Student: The target is an XRE-family helix-turn-helix transcriptional regulator from Rhodobacterales: MQLAPEKIDVHVGSKLRFIRESNGMSQTQLASTVGLTFQQIQKYEQGKNRISASKLWQFSDVLGVSPNFFFDGLTDAPVGSNERINRKVAEAAAQLHQLEKPENRRHVLELIKLLRNTELAPTAMKAE

The starting binder is a nanobody, numbered sequentially rather than by an antibody scheme: EVQLVESGGGLVQAGGSLRLSCVASGITISNGHLAWYRQPPGNERDWVATINGDRTYYADSVKGRFTVSRDNAKNTLYLQMNSLEPEDTATYYCWDQDYNIWGQGTLVTVSS

Predicted structure:
Amino acid sequence: MQLAPEKIDVHVGSKLRFIRESNGMSQTQLASTVGLTFQQIQKYEQGKNRISASKLWQFSDVLGVSPNFFFDGLTDAPVGSNERINRKVAEAAAQLHQLEKPENRRHVLELIKLLRNTELAPTAMKAE
Amino acid sequence: EVQLVESGGGLVQAGGSLRLSCVASGITISNGHLAWYRQPPGNERDWVATINGDRTYYADSVKGRFTVSRDNAKNTLYLQMNSLEPEDTATYYCWDQDYNIWGQGTLVTVSS
């Protein structure tokens, strides 16, 4: 499936608006952080101007997201280990973000750290 | 219990300085995305400053006067506020975006 560049730019722009508003920042405030005018931000959010990779990185850093955030939901991933797992991980992350009690979020994050550390255990202990 | 607790607010004369602290408990704030917001009396909460890793960003109204920083060993976010103006009067909140947690706020009043 081939996506027209304009459709991609519209999608990326809508994601930029979403995360900017989620951060409680005006277009003017975001523009100032990256040396642009609010009109340029407005055009980006409308998909009228293409965002360079360097600006996309700066936006992601200011707004606290991965650059991949701007492409989430652009297409359904083909069936395959990386794309199917990425969707499941994204769903879990969204659910974790929606947990209202910070203690519950902390418990899940600490469990993830514990399991990851177990997977990194030195293989020398397996020799018996 | 997970919480963010701001402190260091108070009454200060215009031109003065204050240092706000935001102590996190139950979570680790190192390398996280955190921000300071302020809510002037009768107005909406407004963005002040953000820290992500070692990178910092500021609203134009505070740039050059305010400095956000983080002490990972103390699990504390700071906002150093210099050259305070009456327009800086507000309740200041810290926000951890990764966990979507707000503090309870600390009031800063700048008298003319």

Where do they meet?

Tutor: Every structure and binding change here is computed, not observed. The site spans helices and adjoining loops. From the binder's CDR2, Asn52 and Tyr57 hydrogen-bond to target Asp61, while Arg55 forms a salt bridge with it. His33 in CDR1 and Gln97 in CDR3 hydrogen-bond to the target backbone along Val62 to Gly64. The framework contributes too, with Trp47 lying against target Met25, Gln29 and Thr33.

Student: After Ile27Asp/Tyr57Asn, how well does the nanobody bind?

Tutor: Probably less well than the starting baseline. Ile27 in CDR1 has no stable contact, whereas Tyr57 rests against target Thr33, Asp61 and Val62. Asparagine may be too short to replace that ring, but the variant cannot be placed reliably, and either substitution could be responsible.

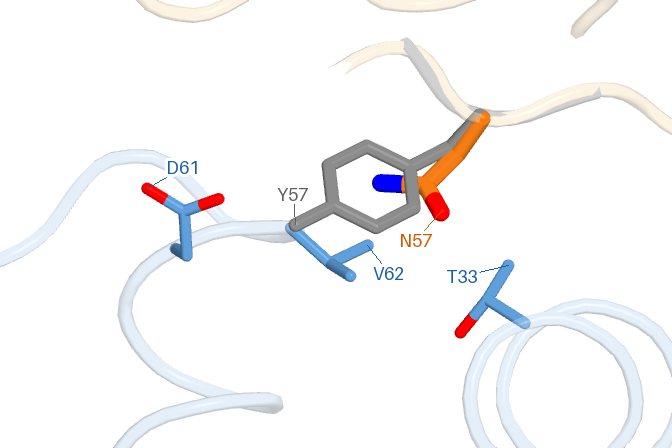
Tyr57Asn is overlaid on the baseline pose, with the old side chain gray, the new one orange, and target Thr33, Asp61 and Val62 blue. Throughout, dashed lines are the polar contacts of just the one model drawn; the description keeps to bonds found in a majority of the models.

Student: Is His33Asp/Thr50Ser/Asn52Gly favourable or unfavourable?

Tutor: Unfavourable, by prediction, with no dependable pose. Binder Thr50 in CDR2 only grazes target Val62, but His33 bonds to the backbone of target Val62 and Gly64, and Asn52 to both backbone and side chain of target Asp61. Disrupting those bonds is a plausible cause.

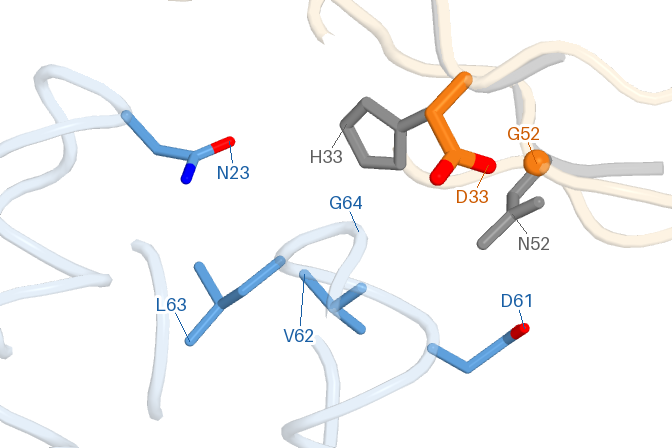
His33Asp/Asn52Gly is overlaid near target Asn23 and Asp61 through Gly64.

Student: Does Ile27Leu hurt binding?

Tutor: No, predicted binding is essentially unchanged. Leucine brushes target Glu110, but the pose shifts and binder Trp95 loses its packing against target Asn23. Isoleucine stays.

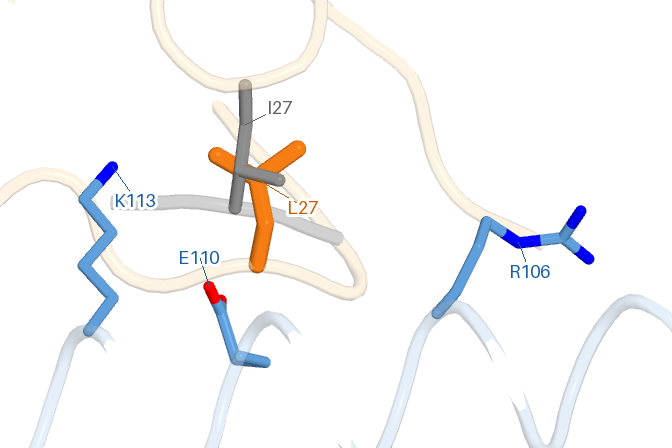
Ile27Leu is shown with target Arg106, Glu110 and Lys113.

Student: Where does Tyr57Phe belong: stronger, weaker or no change?

Tutor: Weaker, in the model. Phenylalanine keeps the ring but lacks the hydroxyl that bonds to target Asp61. The variant's pose is uncertain, but this single substitution suggests that a ring alone is insufficient.

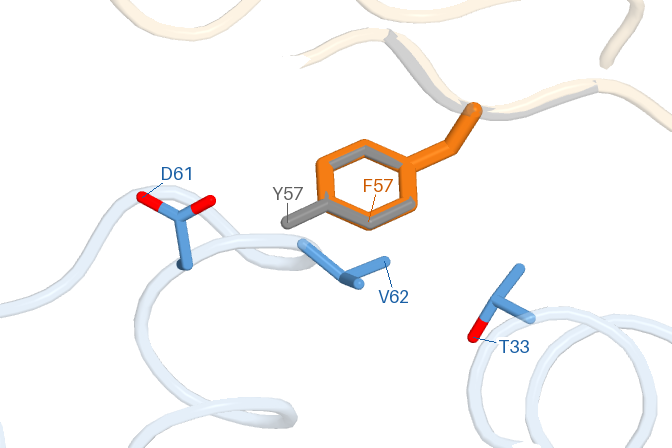
Tyr57Phe is overlaid near target Thr33, Asp61 and Val62.

Student: Is Ile27Asn/His33Gln/Asp98Arg stronger or weaker than the baseline?

Tutor: It is predicted to be weaker, with no clear placement. Of the original binder residues, only His33 has steady contacts. Flexible glutamine may not reproduce its ring packing and backbone bonds, though the charge reversal in CDR3 could also matter.

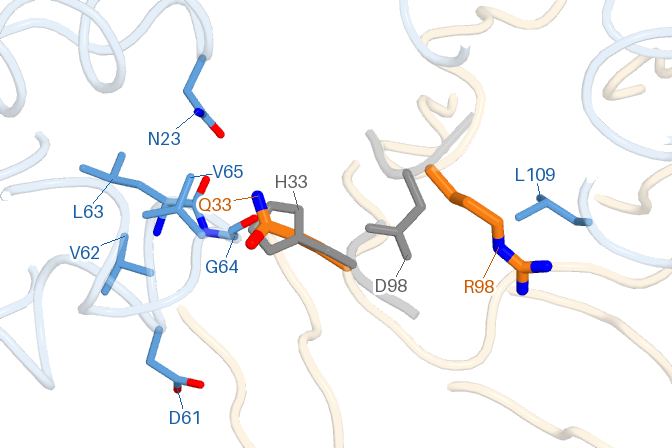
His33Gln/Asp98Arg is overlaid near target Asn23, Asp61 through Val65, and Leu109.

Student: What would you expect Ile27Met/Thr50Ile/Asn100Phe to do to binding?

Tutor: Probably weaken it. Beforehand, their only contact is binder Thr50's light touch on target Val62, and afterwards the pose is unresolved. The contacts don't explain the loss.

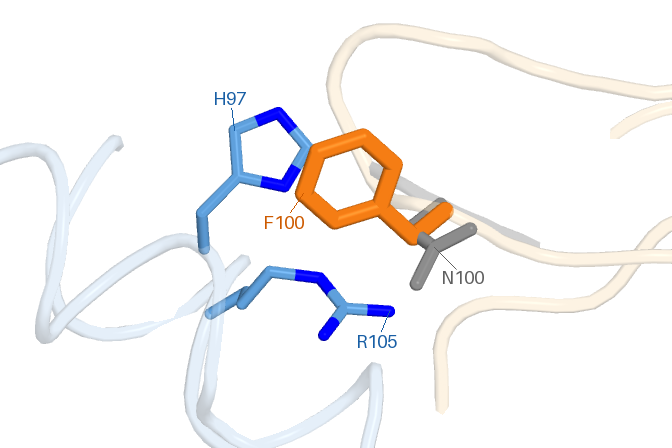
Asn100Phe is overlaid near target His97 and Arg105.

Student: How well does it bind after Ile101Pro?

Tutor: Probably less well. Ile101 in CDR3 has no lasting target contact, and the variant lacks a reliable pose. Proline restricts the backbone and removes an amide hydrogen, so it may distort the loop.

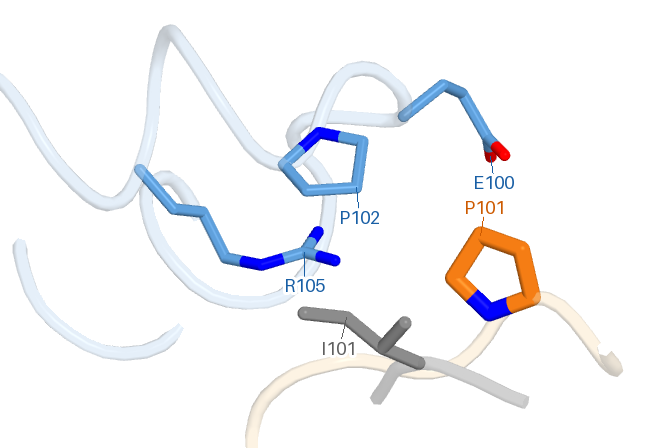
Ile101Pro is overlaid near target Glu100, Pro102 and Arg105.

Student: Is Thr50Val/Tyr99Gly favourable or unfavourable?

Tutor: Favourable in the prediction, so it becomes the baseline. Valine grazes target Val62 as threonine does, and CDR3 position 99 has no steady contact either way. The binder trades a hydroxyl for a methyl and sheds a bulky ring, but the contacts don't reveal which helps.

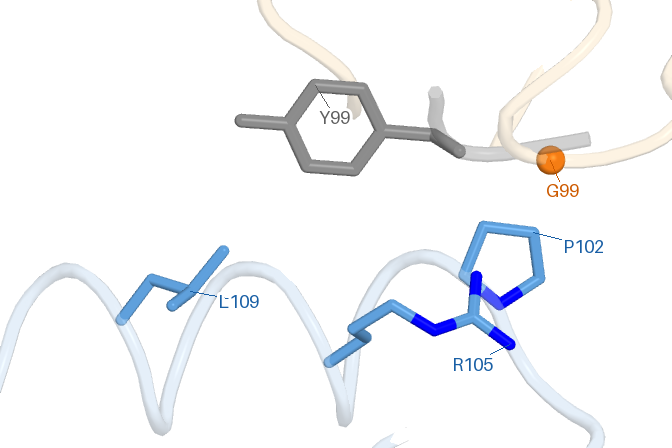
Tyr99Gly is shown with target Pro102, Arg105 and Leu109.

Student: Does Val50Thr/Gln97Arg hurt binding?

Tutor: No, computed binding is about the same. Arginine keeps glutamine's bond to the backbone of target Leu63 but loses its packing against Gly64. Binder position 50 still skims target Val62. The baseline keeps Val50 and Gln97.

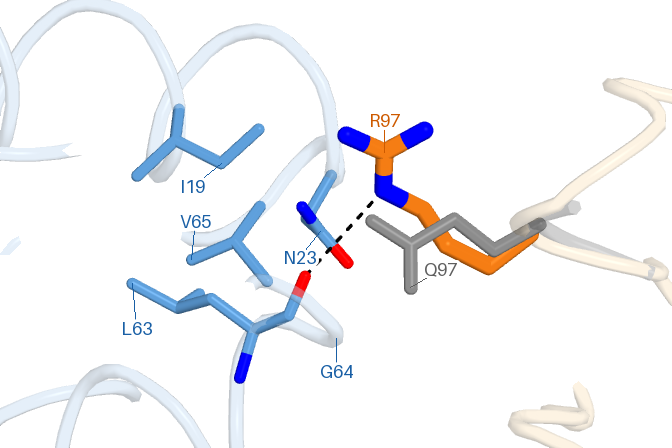
Gln97Arg is shown in the variant's pose with target Ile19, Asn23 and Leu63 through Val65.

Student: How would you sort Gly26Leu/Asn52Ile: stronger, weaker or unchanged?

Tutor: Much weaker, by prediction, and without a trustworthy pose. Isoleucine's side chain cannot replace binder Asn52's hydrogen bonds to target Asp61. Gly26, which lightly touches target Glu103, may also give CDR1 needed flexibility, so the cause isn't isolated.

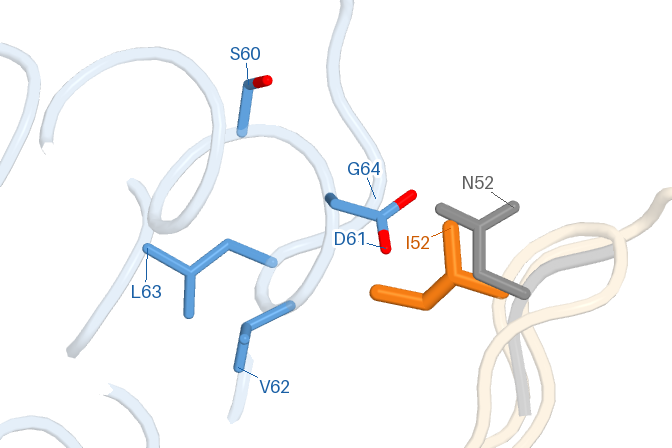
Asn52Ile is overlaid near target Ser60 through Gly64.

Student: Which describes Thr28Tyr/Gln97Ser/Asp98Gly better, stronger or weaker?

Tutor: Stronger, as modelled, and all three carry forward. CDR1 position 28 loses a faint contact with target Arg106, and Ser97 gives up glutamine's contacts with target Leu63 and Gly64. Binder position 98 remains unengaged. Meanwhile, binder Asn52 gains packing against target Asp61, which may contribute, but no single substitution can take the credit.

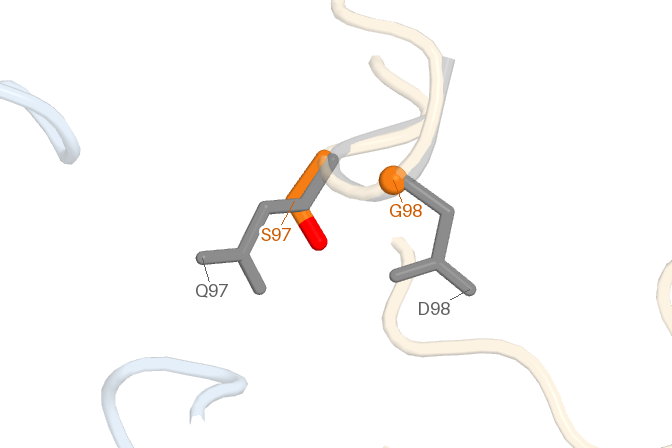
Gln97Ser/Asp98Gly is shown in the variant's pose, with no target residue close enough to draw.

Student: What should Tyr28Phe/Arg55Asn/Tyr57Lys do to binding, if anything?

Tutor: Probably weaken it greatly. Binder Tyr28 has no steady contact, but Arg55 lies against target Trp57 and pairs with target Asp61. Neutral asparagine cannot form that salt bridge, and lysine lacks binder Tyr57's ring and hydroxyl. Dismantling this cluster is a likely cause, although the new pose is uncertain.

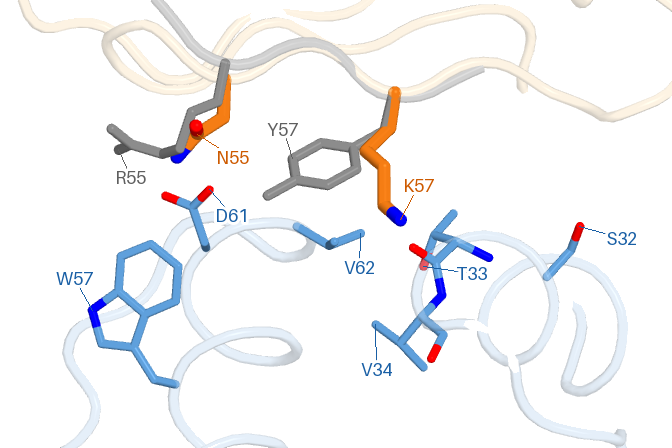
Arg55Asn/Tyr57Lys is overlaid near target Thr33, Trp57, Asp61 and Val62.

Student: After Gly99Asn, how well does it bind?

Tutor: Probably better, and Asn99 joins the baseline. Neither residue consistently touches the target, so contacts offer no explanation. Asparagine might make CDR3 less floppy.

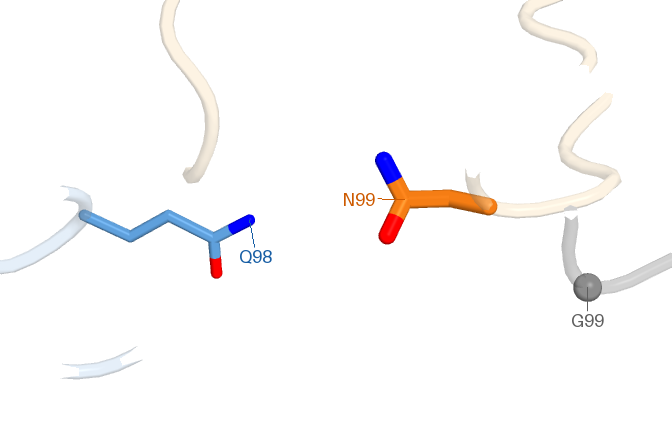
Gly99Asn is shown with target Gln98.

Student: Is Ser97Arg favourable or unfavourable?

Tutor: Neither; it looks neutral in the model. Serine just brushes target Gly64, whereas arginine packs against target Ile19 and Gly64 and bonds to the Leu63 backbone. However, framework Asp60 loses its hydrogen bond to target Ser32, perhaps cancelling the gain. Serine stays.

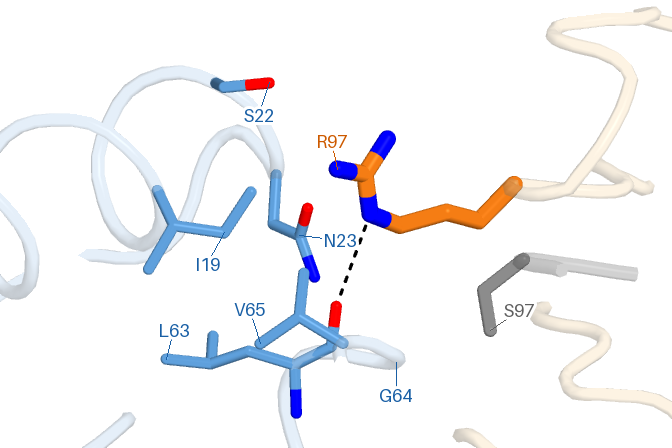
Ser97Arg is shown with target Ile19, Ser22, Asn23 and Leu63 through Val65.

Student: Does Gly98Tyr/Asn99Tyr hurt binding?

Tutor: Yes, predicted binding falls sharply. Neither original residue has a steady target contact, and the variant has no convincing pose. Adjacent bulky rings might crowd or reshape CDR3.

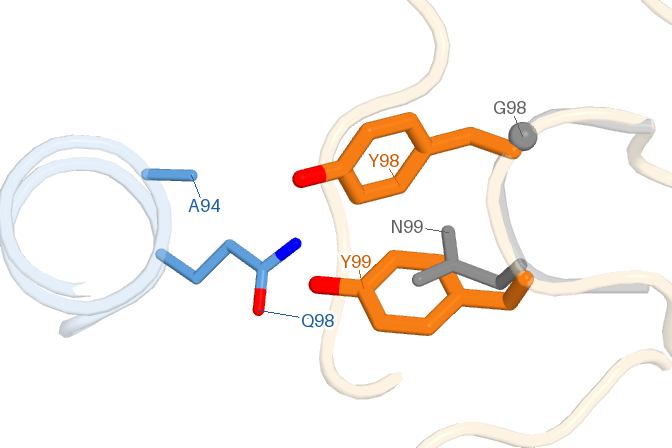
Gly98Tyr/Asn99Tyr is overlaid near target Ala94 and Gln98.

Student: Does Tyr28Arg count as stronger, weaker or no change?

Tutor: No change is predicted, so tyrosine stays. Neither side chain holds onto the target, which may explain why this CDR1 position tolerates such different chemistry.

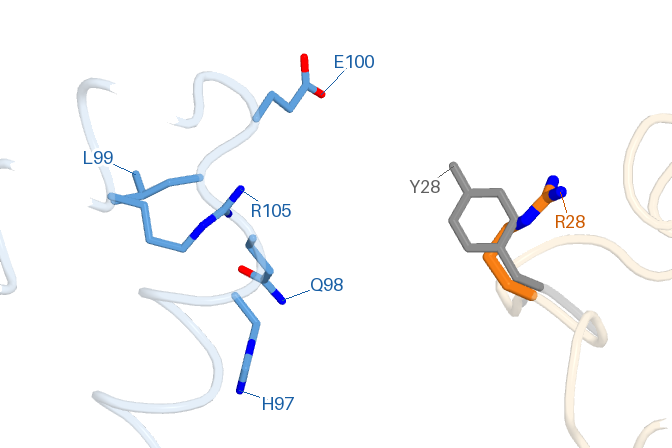
Tyr28Arg is shown with target His97 through Glu100 and Arg105.

Student: Is Ser97Arg/Gly98Ser stronger or weaker than the baseline?

Tutor: Neither; it is expected to bind equivalently, so the baseline stands. Arginine again contacts target Ile19, Leu63 and Gly64, adding hydrogen bonds to target Ser22 and Asn23. Binder Ser98 stays unengaged, and binder Asp60 again loses its bond to target Ser32, possibly offsetting the additions.

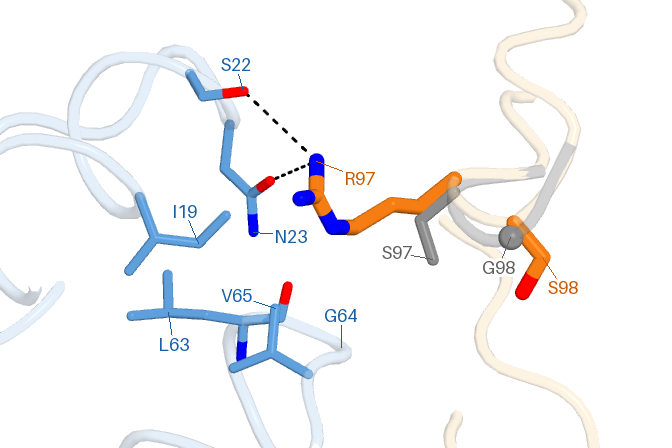
Ser97Arg/Gly98Ser is shown with target Ile19, Ser22, Asn23 and Leu63 through Val65.

Student: Which design comes out best?

Tutor: The one carrying Thr28Tyr/Thr50Val/Gln97Ser/Asp98Gly/Tyr99Asn: EVQLVESGGGLVQAGGSLRLSCVASGIYISNGHLAWYRQPPGNERDWVAVINGDRTYYADSVKGRFTVSRDNAKNTLYLQMNSLEPEDTATYYCWDSGNNIWGQGTLVTVSS

It is predicted to bind far better than the start, with moderate confidence in its interface.

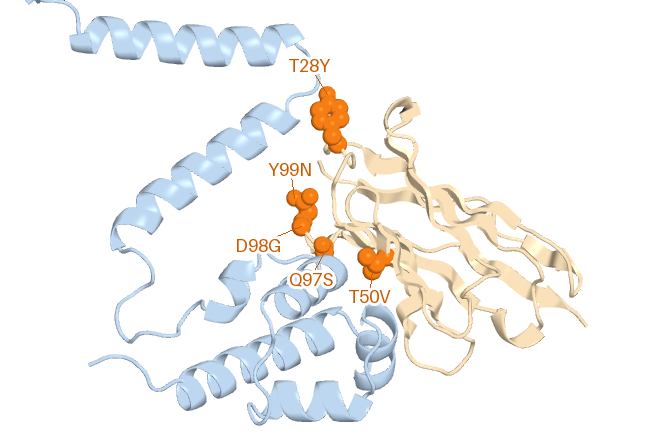
The final complex shows the target in pale blue and the binder in pale orange, with side chains that differ from the start as orange spheres.

Student: What does this target want from a binder?

Tutor: The predictions favour surrounding target Asp61 with the binder's Asn52 amide, Arg55 positive charge and Tyr57 ring and hydroxyl, while His33 bonds to the neighbouring target backbone. Of these, only Tyr57 is tested alone.

Unvaried binder residues complete the interface: aromatic Tyr37 and Trp95 against target Asn23, Trp47 across target Met25, Gln29 and Thr33, and Asp46 and Asp60 bonding to target Gln29 and Ser32, respectively.

The predicted gains arise around that core, in designs with valine at binder position 50, small residues at 97 and 98, and asparagine at 99, the only individually demonstrated improvement. Extra contacts from Arg97 bring no net benefit. The predictions argue against stripping target Asp61 of its polar partners, or giving CDR3 proline at 101 or paired tyrosines at 98 and 99.